Mutating an antibody Fv against a Flavobacterium helix-turn-helix protein

The starting design was an antibody Fv with no reliably predicted position on its target, a Cro/C1-type helix-turn-helix DNA-binding protein from Flavobacterium, or possibly one domain of it. Nothing was measured in the laboratory: all structures and effects on binding were computed.

Target sequence: MLVNKYVCNFIAKKWIINRLDSNGKVVTMRQYAKDCNLATSTITKILTPDGYNIPLTTINNICQKEKTPLSQFFTAFEKEYGISIIDEFLKKKK

Starting Fv: VH: EVQLVQSGAEVKKPGESLRISCKGSGYPFTYYYISWVRQMPGKGLEWMGRIDPYFGIINYSPSFQGHVTLSADKSISTAYLQWSSLKASDTAIYYCARGLLREGSALDSWGQGTLVTVSS VL: DIQMTQSPSSLSASVGDRVTITCRASQSDDLSPNWYQQKPGKAPKLLIYASNNLQSGVPSRFSGRLSGTDFTLTISSLQPEDFATYYCQQLYYGLSTFGQGTKVEIK

Predicted complex (target, then binder):
């Protein structure tokens, strides 16, 4: 079970996929990476189905762009996925 | 054009199994949840659960846990709602709907609905 | 579990009237309600997402507001095509709940 995979998926679904700018146009991966002070390849890795071992500093850069404290980000993440992750863990223990 | 196309109406007897489908097109299927919503005759909307077709993560409403199974085949952009043993009280219209994490998981595109009639 | 209480269950109104529909959540934590319109024989349609954001293609006479645990949908000047049933919805810890619905009928 890879929490990094779920974190990458949450970031992608919450902030990147079909992101629109103020003019209603789709924000490209390159533009989003630039806005977050990240390489475009980092955004590509986040969008990969398996995700990657995303560094906390990368999460922080994205959260700063999105004006979201890290504590709020992880609270929202747990609200979205926490029950499902816990259920899978308990099933494996049996 | 975002579209969700559901399988056709079903007439079944209590105790029979059934799987209905919801095929998505015009968007990246694995980047959105598919939710299922029941509407009994003359009644309101009831959220049954959702599936993330990318991860296969499923959240069931407590009222439907153990009674239905959600699944998806991402290779054909299709989600499924399945009963192993139908009850007469399962007579309803069943909608699939697409939801994105952004904006409170709003259901921004809906299928046309599948009428399921369960009677002896 | 979060419970959603929607009121009124029905109302009668005339074209041009201002209509307000309310949902109340049993908990105030992290609310971001959505609103849907459903006409007979049709699938529901998203109107308002995340409390107050108007879905593309929805007329500006529709608006939403969140205050504490109260969500309101307002139609500023009711039109003939607005006679329908309206539902609120809230996501909480991976689970979603709809309100019971409000039927808006012609007077």
């Amino acid at each position: 079970m890879l929490v990094n995979k779920y974190v990458c998926n949450f970031i992608a679904k919450k902030w990147i996929i079909n992101r629109l700018d103020s003019n209603g146009k789709v924000v490209t991966m390159r533009q989003y990476a630039k806005d977050c002070n990240l390489a475009t390849s980092t955004i590509t890795k986040i969008l990969t189905p398996d995700g990657y071992n995303i560094p906390l500093t990368t999460i922080n850069n994205i959260c700063q762009k999105e004006k979201t404290p890290l504590s709020q980000f992880f609270t929202a993440f747990e609200k979205e996925y926490g029950i499902s992750i816990i259920d899978e863990f308990l099933k494996k223990k049996k | 054009e975002v579209q969700l196309v559901q399988s056709g109406a079903e007439v079944k007897k209590p105790g029979e199994s059934l799987r209905i489908s919801c095929k998505g097109s015009g968007y990246p299927f694995t980047y959105y949840y598919i939710s299922w919503v029941r509407q009994m005759p003359g009644k309101g909307l009831e959220w049954m659960g959702r599936i993330d077709p990318y991860f296969g993560i499923i959240n069931y409403s407590p009222s439907f846990q153990g009674h239905v199974t959600l699944s998806a085949d991402k290779s054909i952009s299709t989600a499924y709602l399945q009963w192993s043993s139908l009850k007469a009280s399962d007579t309803a219209i069943y909608y699939c709907a697409r939801g994105l994490l952004r904006e409170g998981s709003a259901l921004d595109s809906w299928g046309q609905g599948t009428l399921v009639t369960v009677s002896s | 579990d979060i419970q959603m209480t929607q009121s009124p269950s029905s109302l009668s109104a005339s074209v041009g009237d201002r209509v307000t529909i309310t949902c109340r959540a049993s908990q105030s934590d992290d609310l971001s309600p959505n609103w849907y319109q459903q006409k007979p024989g049709k699938a529901p349609k998203l109107l308002i997402y995340a409390s107050n954001n108007l879905q593309s293609g929805v007329p500006s006479r529709f608006s939403g507001r969140l205050s504490g645990t109260d969500f309101t949908l307002t139609i500023s000047s009711l039109q003939p095509e607005d006679f329908a049933t309206y539902y609120c919805q809230q996501l909480y810890y991976g689970l979603s709940t709809f309100g019971q619905g409000t039927k808006v009928e012609i007077k």

Numbering ran sequentially along each chain. Antibody residues are marked heavy or light, and all others belong to the target. Each mutant was built on and compared with the incumbent, the best design up to that point.

The first mutant combined heavy L101E in CDR-H3 with light G94D in CDR-L3, adding negative charge at positions with no known contacts. It underperformed in silico, and the Fv remained unplaced.

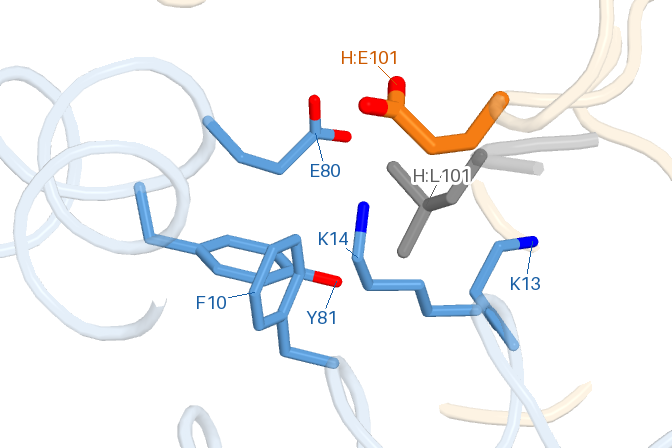
Heavy L101E with target Lys13, Lys14 and Glu80; close-ups show the old side chain in gray, the new one in orange and target residues in blue. Dashes in these pictures mark polar contacts in a single prediction; the text follows the consensus of the predictions, so the two can differ.

Heavy F55Y added a hydroxyl in CDR-H2, while light Y93V removed a ring from CDR-L3. The pair was predicted to destabilize the complex, with no dependable pose to explain why.

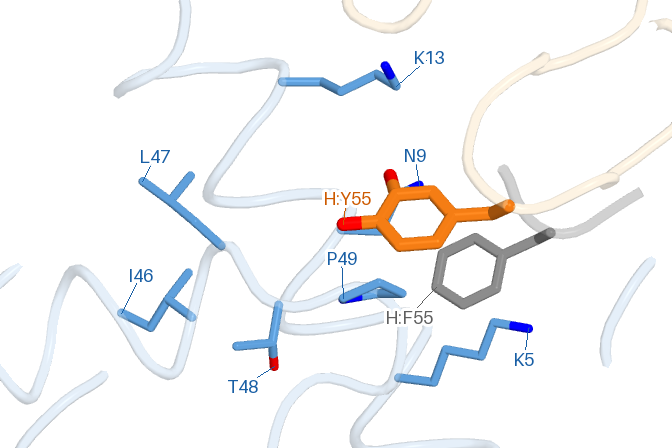
Heavy F55Y with target Lys5, Asn9 and Pro49.

Heavy L101V and E103L shortened one CDR-H3 side chain and removed the charge from another. Performance in silico was about level, so neither was kept. A pose did emerge, with heavy Val101 against Phe10, Lys13, Lys14 and Glu80, and heavy Leu103 making no lasting contact.

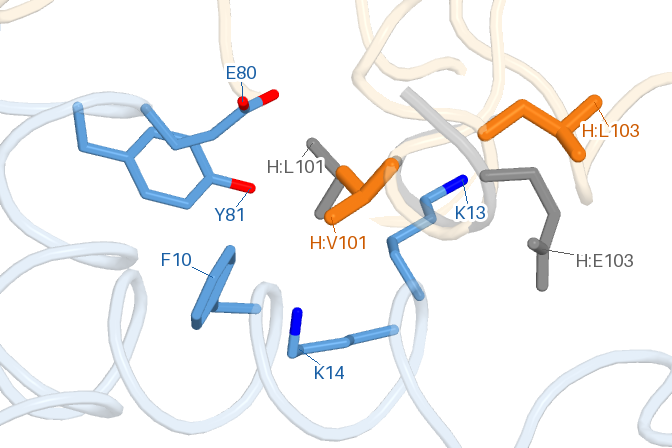
Heavy L101V and E103L with target Phe10, Lys13, Lys14 and Glu80.

Heavy D52G and light D29W replaced aspartates in CDR-H2 and CDR-L1, whose partners were unknown. This mutant fell below the incumbent in silico and found no clear position.

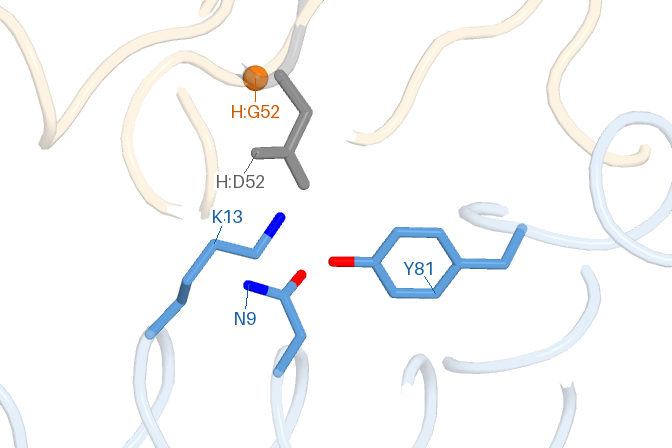
Heavy D52G with target Asn9, Lys13 and Tyr81.

Light L91F put a ring into CDR-L3 of the still unplaced Fv. Predicted stability hardly moved, and the mutation was dropped, although the ring rested against Glu80.

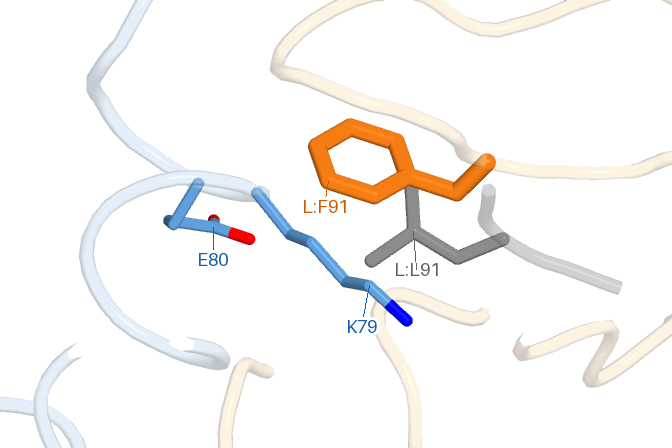
Light L91F with target Lys79 and Glu80.

Heavy R102A cut a CDR-H3 arginine back to a methyl group. It underperformed in silico, with the pose uncertain both before and after.

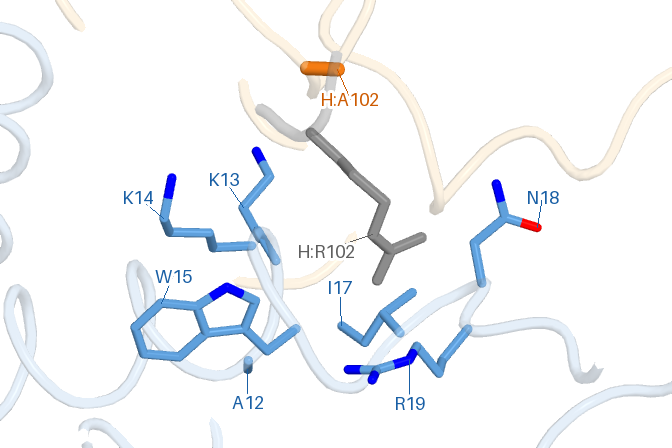
Heavy R102A with target Lys13, Lys14, Ile17 and Asn18.

Heavy Y31W and Y54R replaced tyrosines in CDR-H1 and CDR-H2, neither with established contacts. Together they were predicted to stabilize the complex, and this mutant became the incumbent. Heavy Trp31 lay against Ala12, Ile17 and Leu47. Heavy Arg54 hydrogen-bonded to the backbone of Leu47 and Thr48 and leaned on Pro49. A broad ring on a nonpolar patch and a long donor reaching a loop plausibly anchored the Fv, though their shares could not be separated.

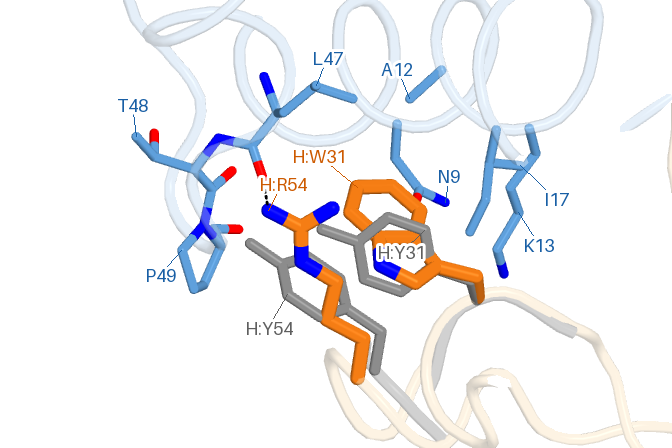
Heavy Y54R and Y31W with target Ala12, Ile17, Leu47, Thr48 and Pro49.

Heavy R102A was tried again in this background, where the arginine lay along Lys14 and hydrogen-bonded to the backbone of Lys14 and Ile17. It was predicted to destabilize the complex severely. The pose dissolved, suggesting that these bonds, which an alanine side chain cannot make, helped hold the Fv in place.

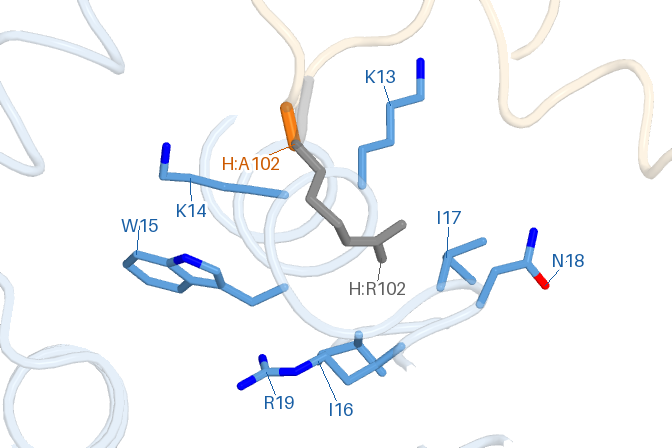
Heavy R102A with target Lys14, Ile17 and Asn18.

Heavy N59Q and light L91A changed residues that only grazed Ser84 and Glu80, respectively. The mutant roughly matched the incumbent in silico and was set aside. Heavy Gln59 hydrogen-bonded to Ser84 and the Tyr81 backbone, while light Ala91 lost touch with the target. Either the effects cancelled or neither mattered much.

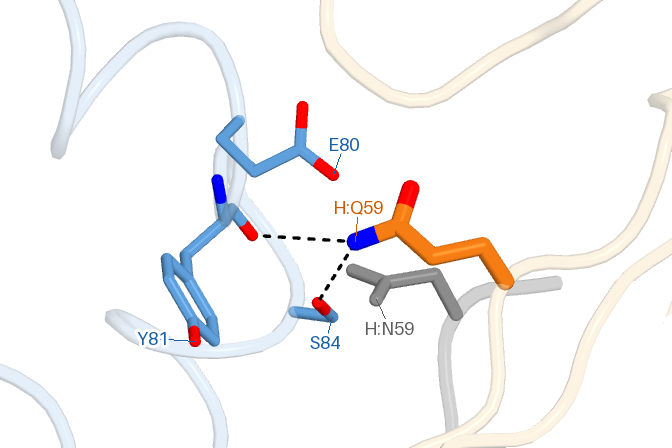
Heavy N59Q with target Glu80, Tyr81 and Ser84.

Heavy N59Y came with heavy L101H, whose leucine nestled among Phe10, Lys13, Lys14 and Glu80. The incumbent outperformed this mutant in silico. No reliable pose remained; a polar ring may have fitted the leucine's site poorly, but the tyrosine could equally have been responsible.

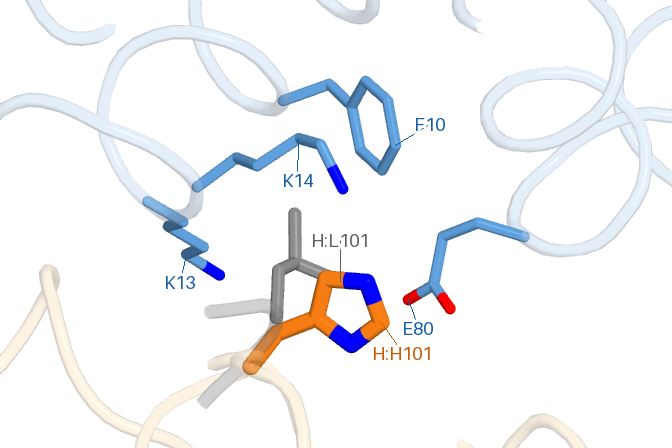
Heavy L101H with target Phe10, Lys13, Lys14 and Glu80.

Heavy L100I and light Y93R altered residues resting on Lys13 and Lys79, respectively. Little change in stability was predicted, and the incumbent stayed. Heavy Ile100 made no steady contact, light Arg93 formed a backbone-to-backbone hydrogen bond with Lys79, and light Leu95 met Ile83. The gains may have offset the losses.

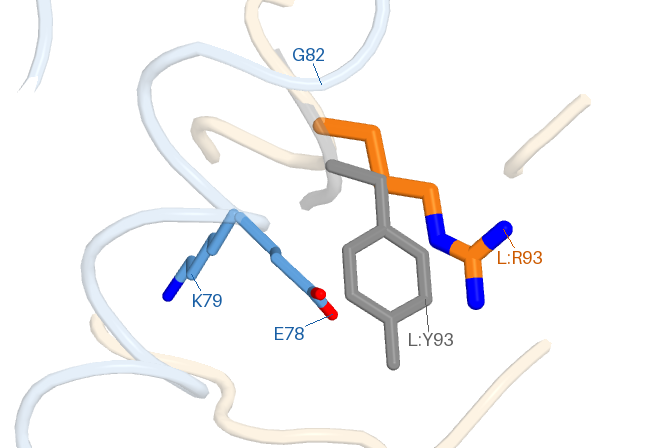
Light Y93R with target Glu78, Lys79 and Gly82.

Heavy Y33W enlarged a CDR-H1 ring that lay against Glu80 and hydrogen-bonded to it, while light L31Y changed a CDR-L1 residue with no persistent contact. The mutant outperformed the incumbent in silico and replaced it. Heavy Trp33 kept the Glu80 bond and lay against Tyr81, whereas light Tyr31 only brushed Lys79. Backbone hydrogen bonds appeared from heavy Trp31 to Lys13 and from heavy Phe55 to Lys5, and heavy Leu101 left Phe10 and Glu80 for Ile17. The indole, offering both a donor and a wider face, seemed the likelier contributor, but was never tested alone.

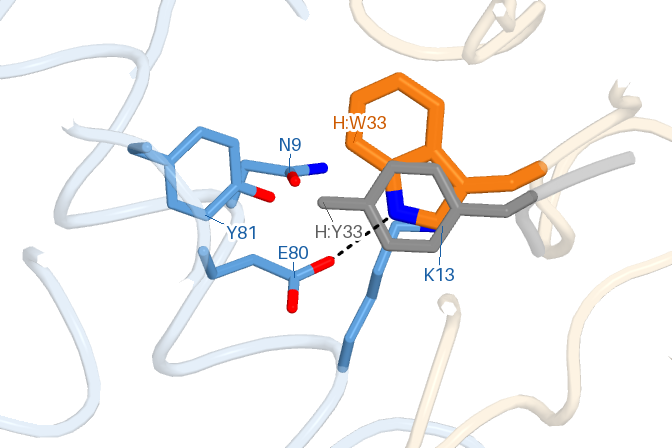
Heavy Y33W with target Glu80 and Tyr81.

Heavy R102D reversed the charge of the arginine, now bonded to the backbone of Lys13, Ile17 and Asn18, and light L91S replaced a leucine resting on Glu80. A large destabilization was predicted, and the Fv lost its defined position. Aspartate cannot donate to backbone carbonyls, which probably mattered, although the serine may have contributed.

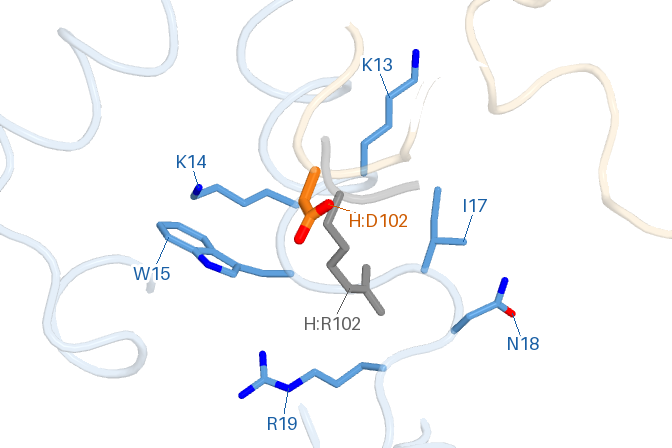
Heavy R102D with target Lys13, Lys14, Ile17 and Asn18.

Heavy R102K changed the same backbone-bonding arginine while preserving its charge. It underperformed in silico. The lysine still lay along Lys14, but the hydrogen bonds were gone. Positive charge was apparently insufficient: this turn from helix into loop seemed to need the flat guanidinium group, which donates in several directions at once.

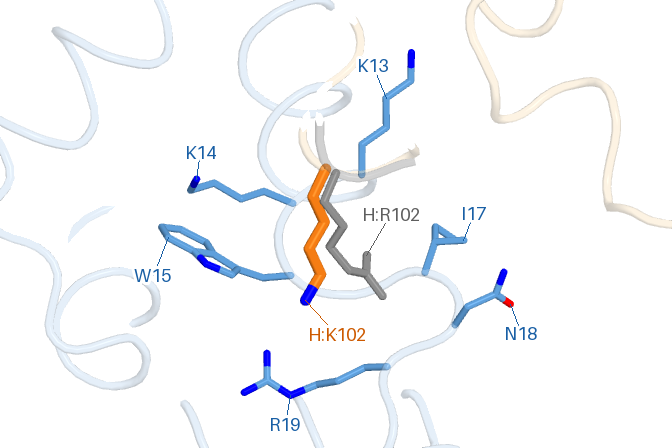
Heavy R102K with target Lys13, Lys14, Ile17 and Asn18.

Heavy I57T made a CDR-H2 residue lying on Tyr6 and Asn9 smaller and more polar, and light L95Y enlarged one that skimmed Ile83. The mutant fell far behind in silico and had no trustworthy pose. Lost nonpolar cover on Tyr6 or crowding by the new tyrosine could each have explained this.

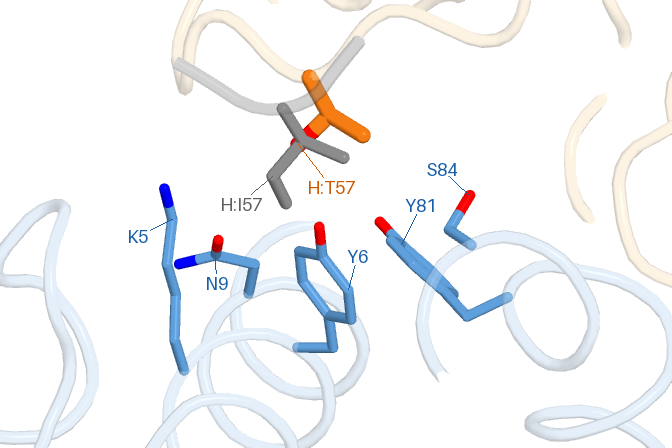
Heavy I57T with target Tyr6, Asn9 and Tyr81.

Heavy F55I replaced a ring that sat against Lys5, Asn9 and Pro49, at a position whose backbone bonded to Lys5. It was predicted to stabilize the complex and was carried forward. The isoleucine kept all those contacts. Heavy Arg54 gained a hydrogen bond to Asn9, heavy Ile57 reached Tyr81, and heavy Trp31 settled against Lys13. The smaller side chain probably let its neighbors seat more closely.

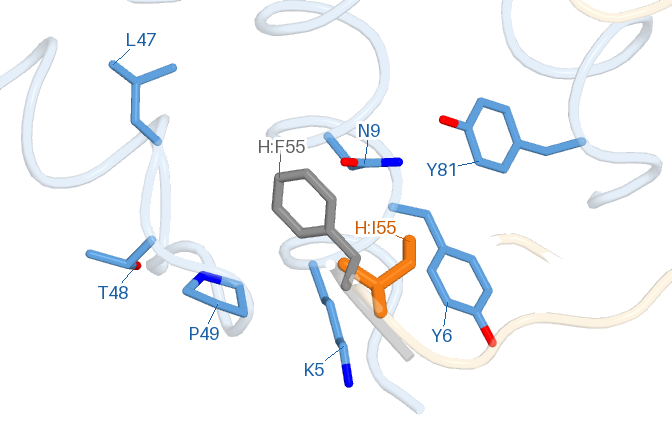
Heavy F55I with target Lys5, Asn9 and Pro49.

Heavy R54Y restored the original tyrosine in place of an arginine that bonded to Asn9 and the Leu47 backbone and touched Pro49. Alongside it, heavy L101I changed the leucine lying on Lys13 and Ile17. The pair was predicted to destabilize the complex greatly and was discarded. Heavy Tyr54 kept the Leu47 bond but lost Asn9, and heavy Ile101 left Ile17 to sit among Phe10, Lys13, Lys14, Glu80 and Tyr81. Heavy Ser105 gained a bond to Glu80, but heavy Arg102 lost its bonds to the Lys13 and Asn18 backbone. The added contacts apparently did not repay the disturbance at the arginine sites, though neither mutation could be blamed individually.

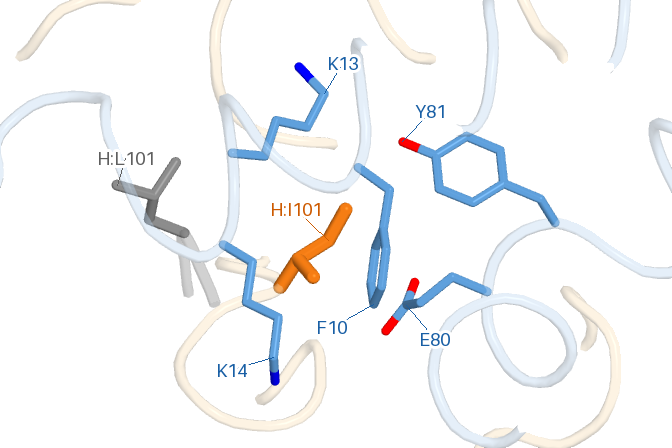
Heavy L101I, with the old binder laid onto the new pose, beside target Phe10, Lys13, Lys14, Glu80 and Tyr81.

The best design overall carried heavy Y31W, Y33W, Y54R and F55I, plus light L31Y. It far outperformed the start in silico and had a confidently predicted interface.

Final Fv: VH: EVQLVQSGAEVKKPGESLRISCKGSGYPFTWYWISWVRQMPGKGLEWMGRIDPRIGIINYSPSFQGHVTLSADKSISTAYLQWSSLKASDTAIYYCARGLLREGSALDSWGQGTLVTVSS VL: DIQMTQSPSSLSASVGDRVTITCRASQSDDYSPNWYQQKPGKAPKLLIYASNNLQSGVPSRFSGRLSGTDFTLTISSLQPEDFATYYCQQLYYGLSTFGQGTKVEIK

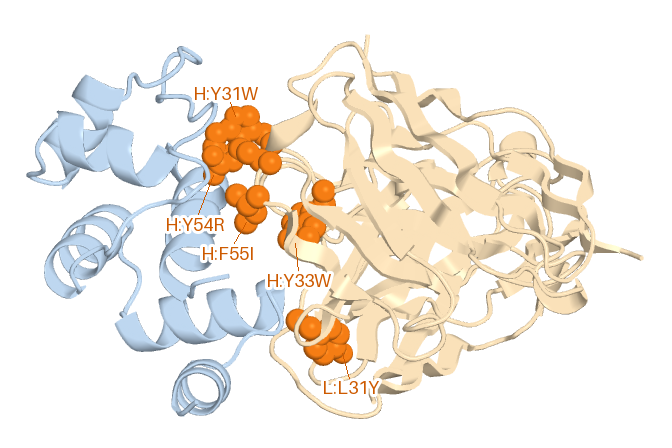
The whole final complex, with the target in pale blue, the binder in pale orange and side chains that differ from the start as orange spheres.

The predictions favored an interface carried mainly by the heavy chain. The clearest requirement was arginine at heavy 102, bonding to the backbone of Lys13, Lys14, Ile17 and Asn18. They also favored a compact nonpolar residue at heavy 55, against Lys5, Asn9 and Pro49. Paired mutations supported tryptophan at heavy 31 on Ala12, Lys13 and Ile17, tryptophan at heavy 33 on Glu80 and Tyr81, and arginine at heavy 54 reaching Asn9 and the Leu47 backbone.

Around these, the modelled complex used complementary charges, with heavy Asp52 paired to Lys13 and heavy Arg50 to Glu80, the latter never varied. Heavy Ile57 covered Tyr6 and Tyr81, and heavy Leu101 covered Lys13 and Ile17. Light Leu91, Tyr93 and Gly94 met the stretch around Lys79, where substitutions brought no clear gain. The predictions argued most firmly against replacing heavy Arg102, even with lysine. More tentatively, since the mutations came in pairs, they disfavored polar residues at heavy 57 and 101, tyrosine at heavy 54 and removal of heavy Asp52.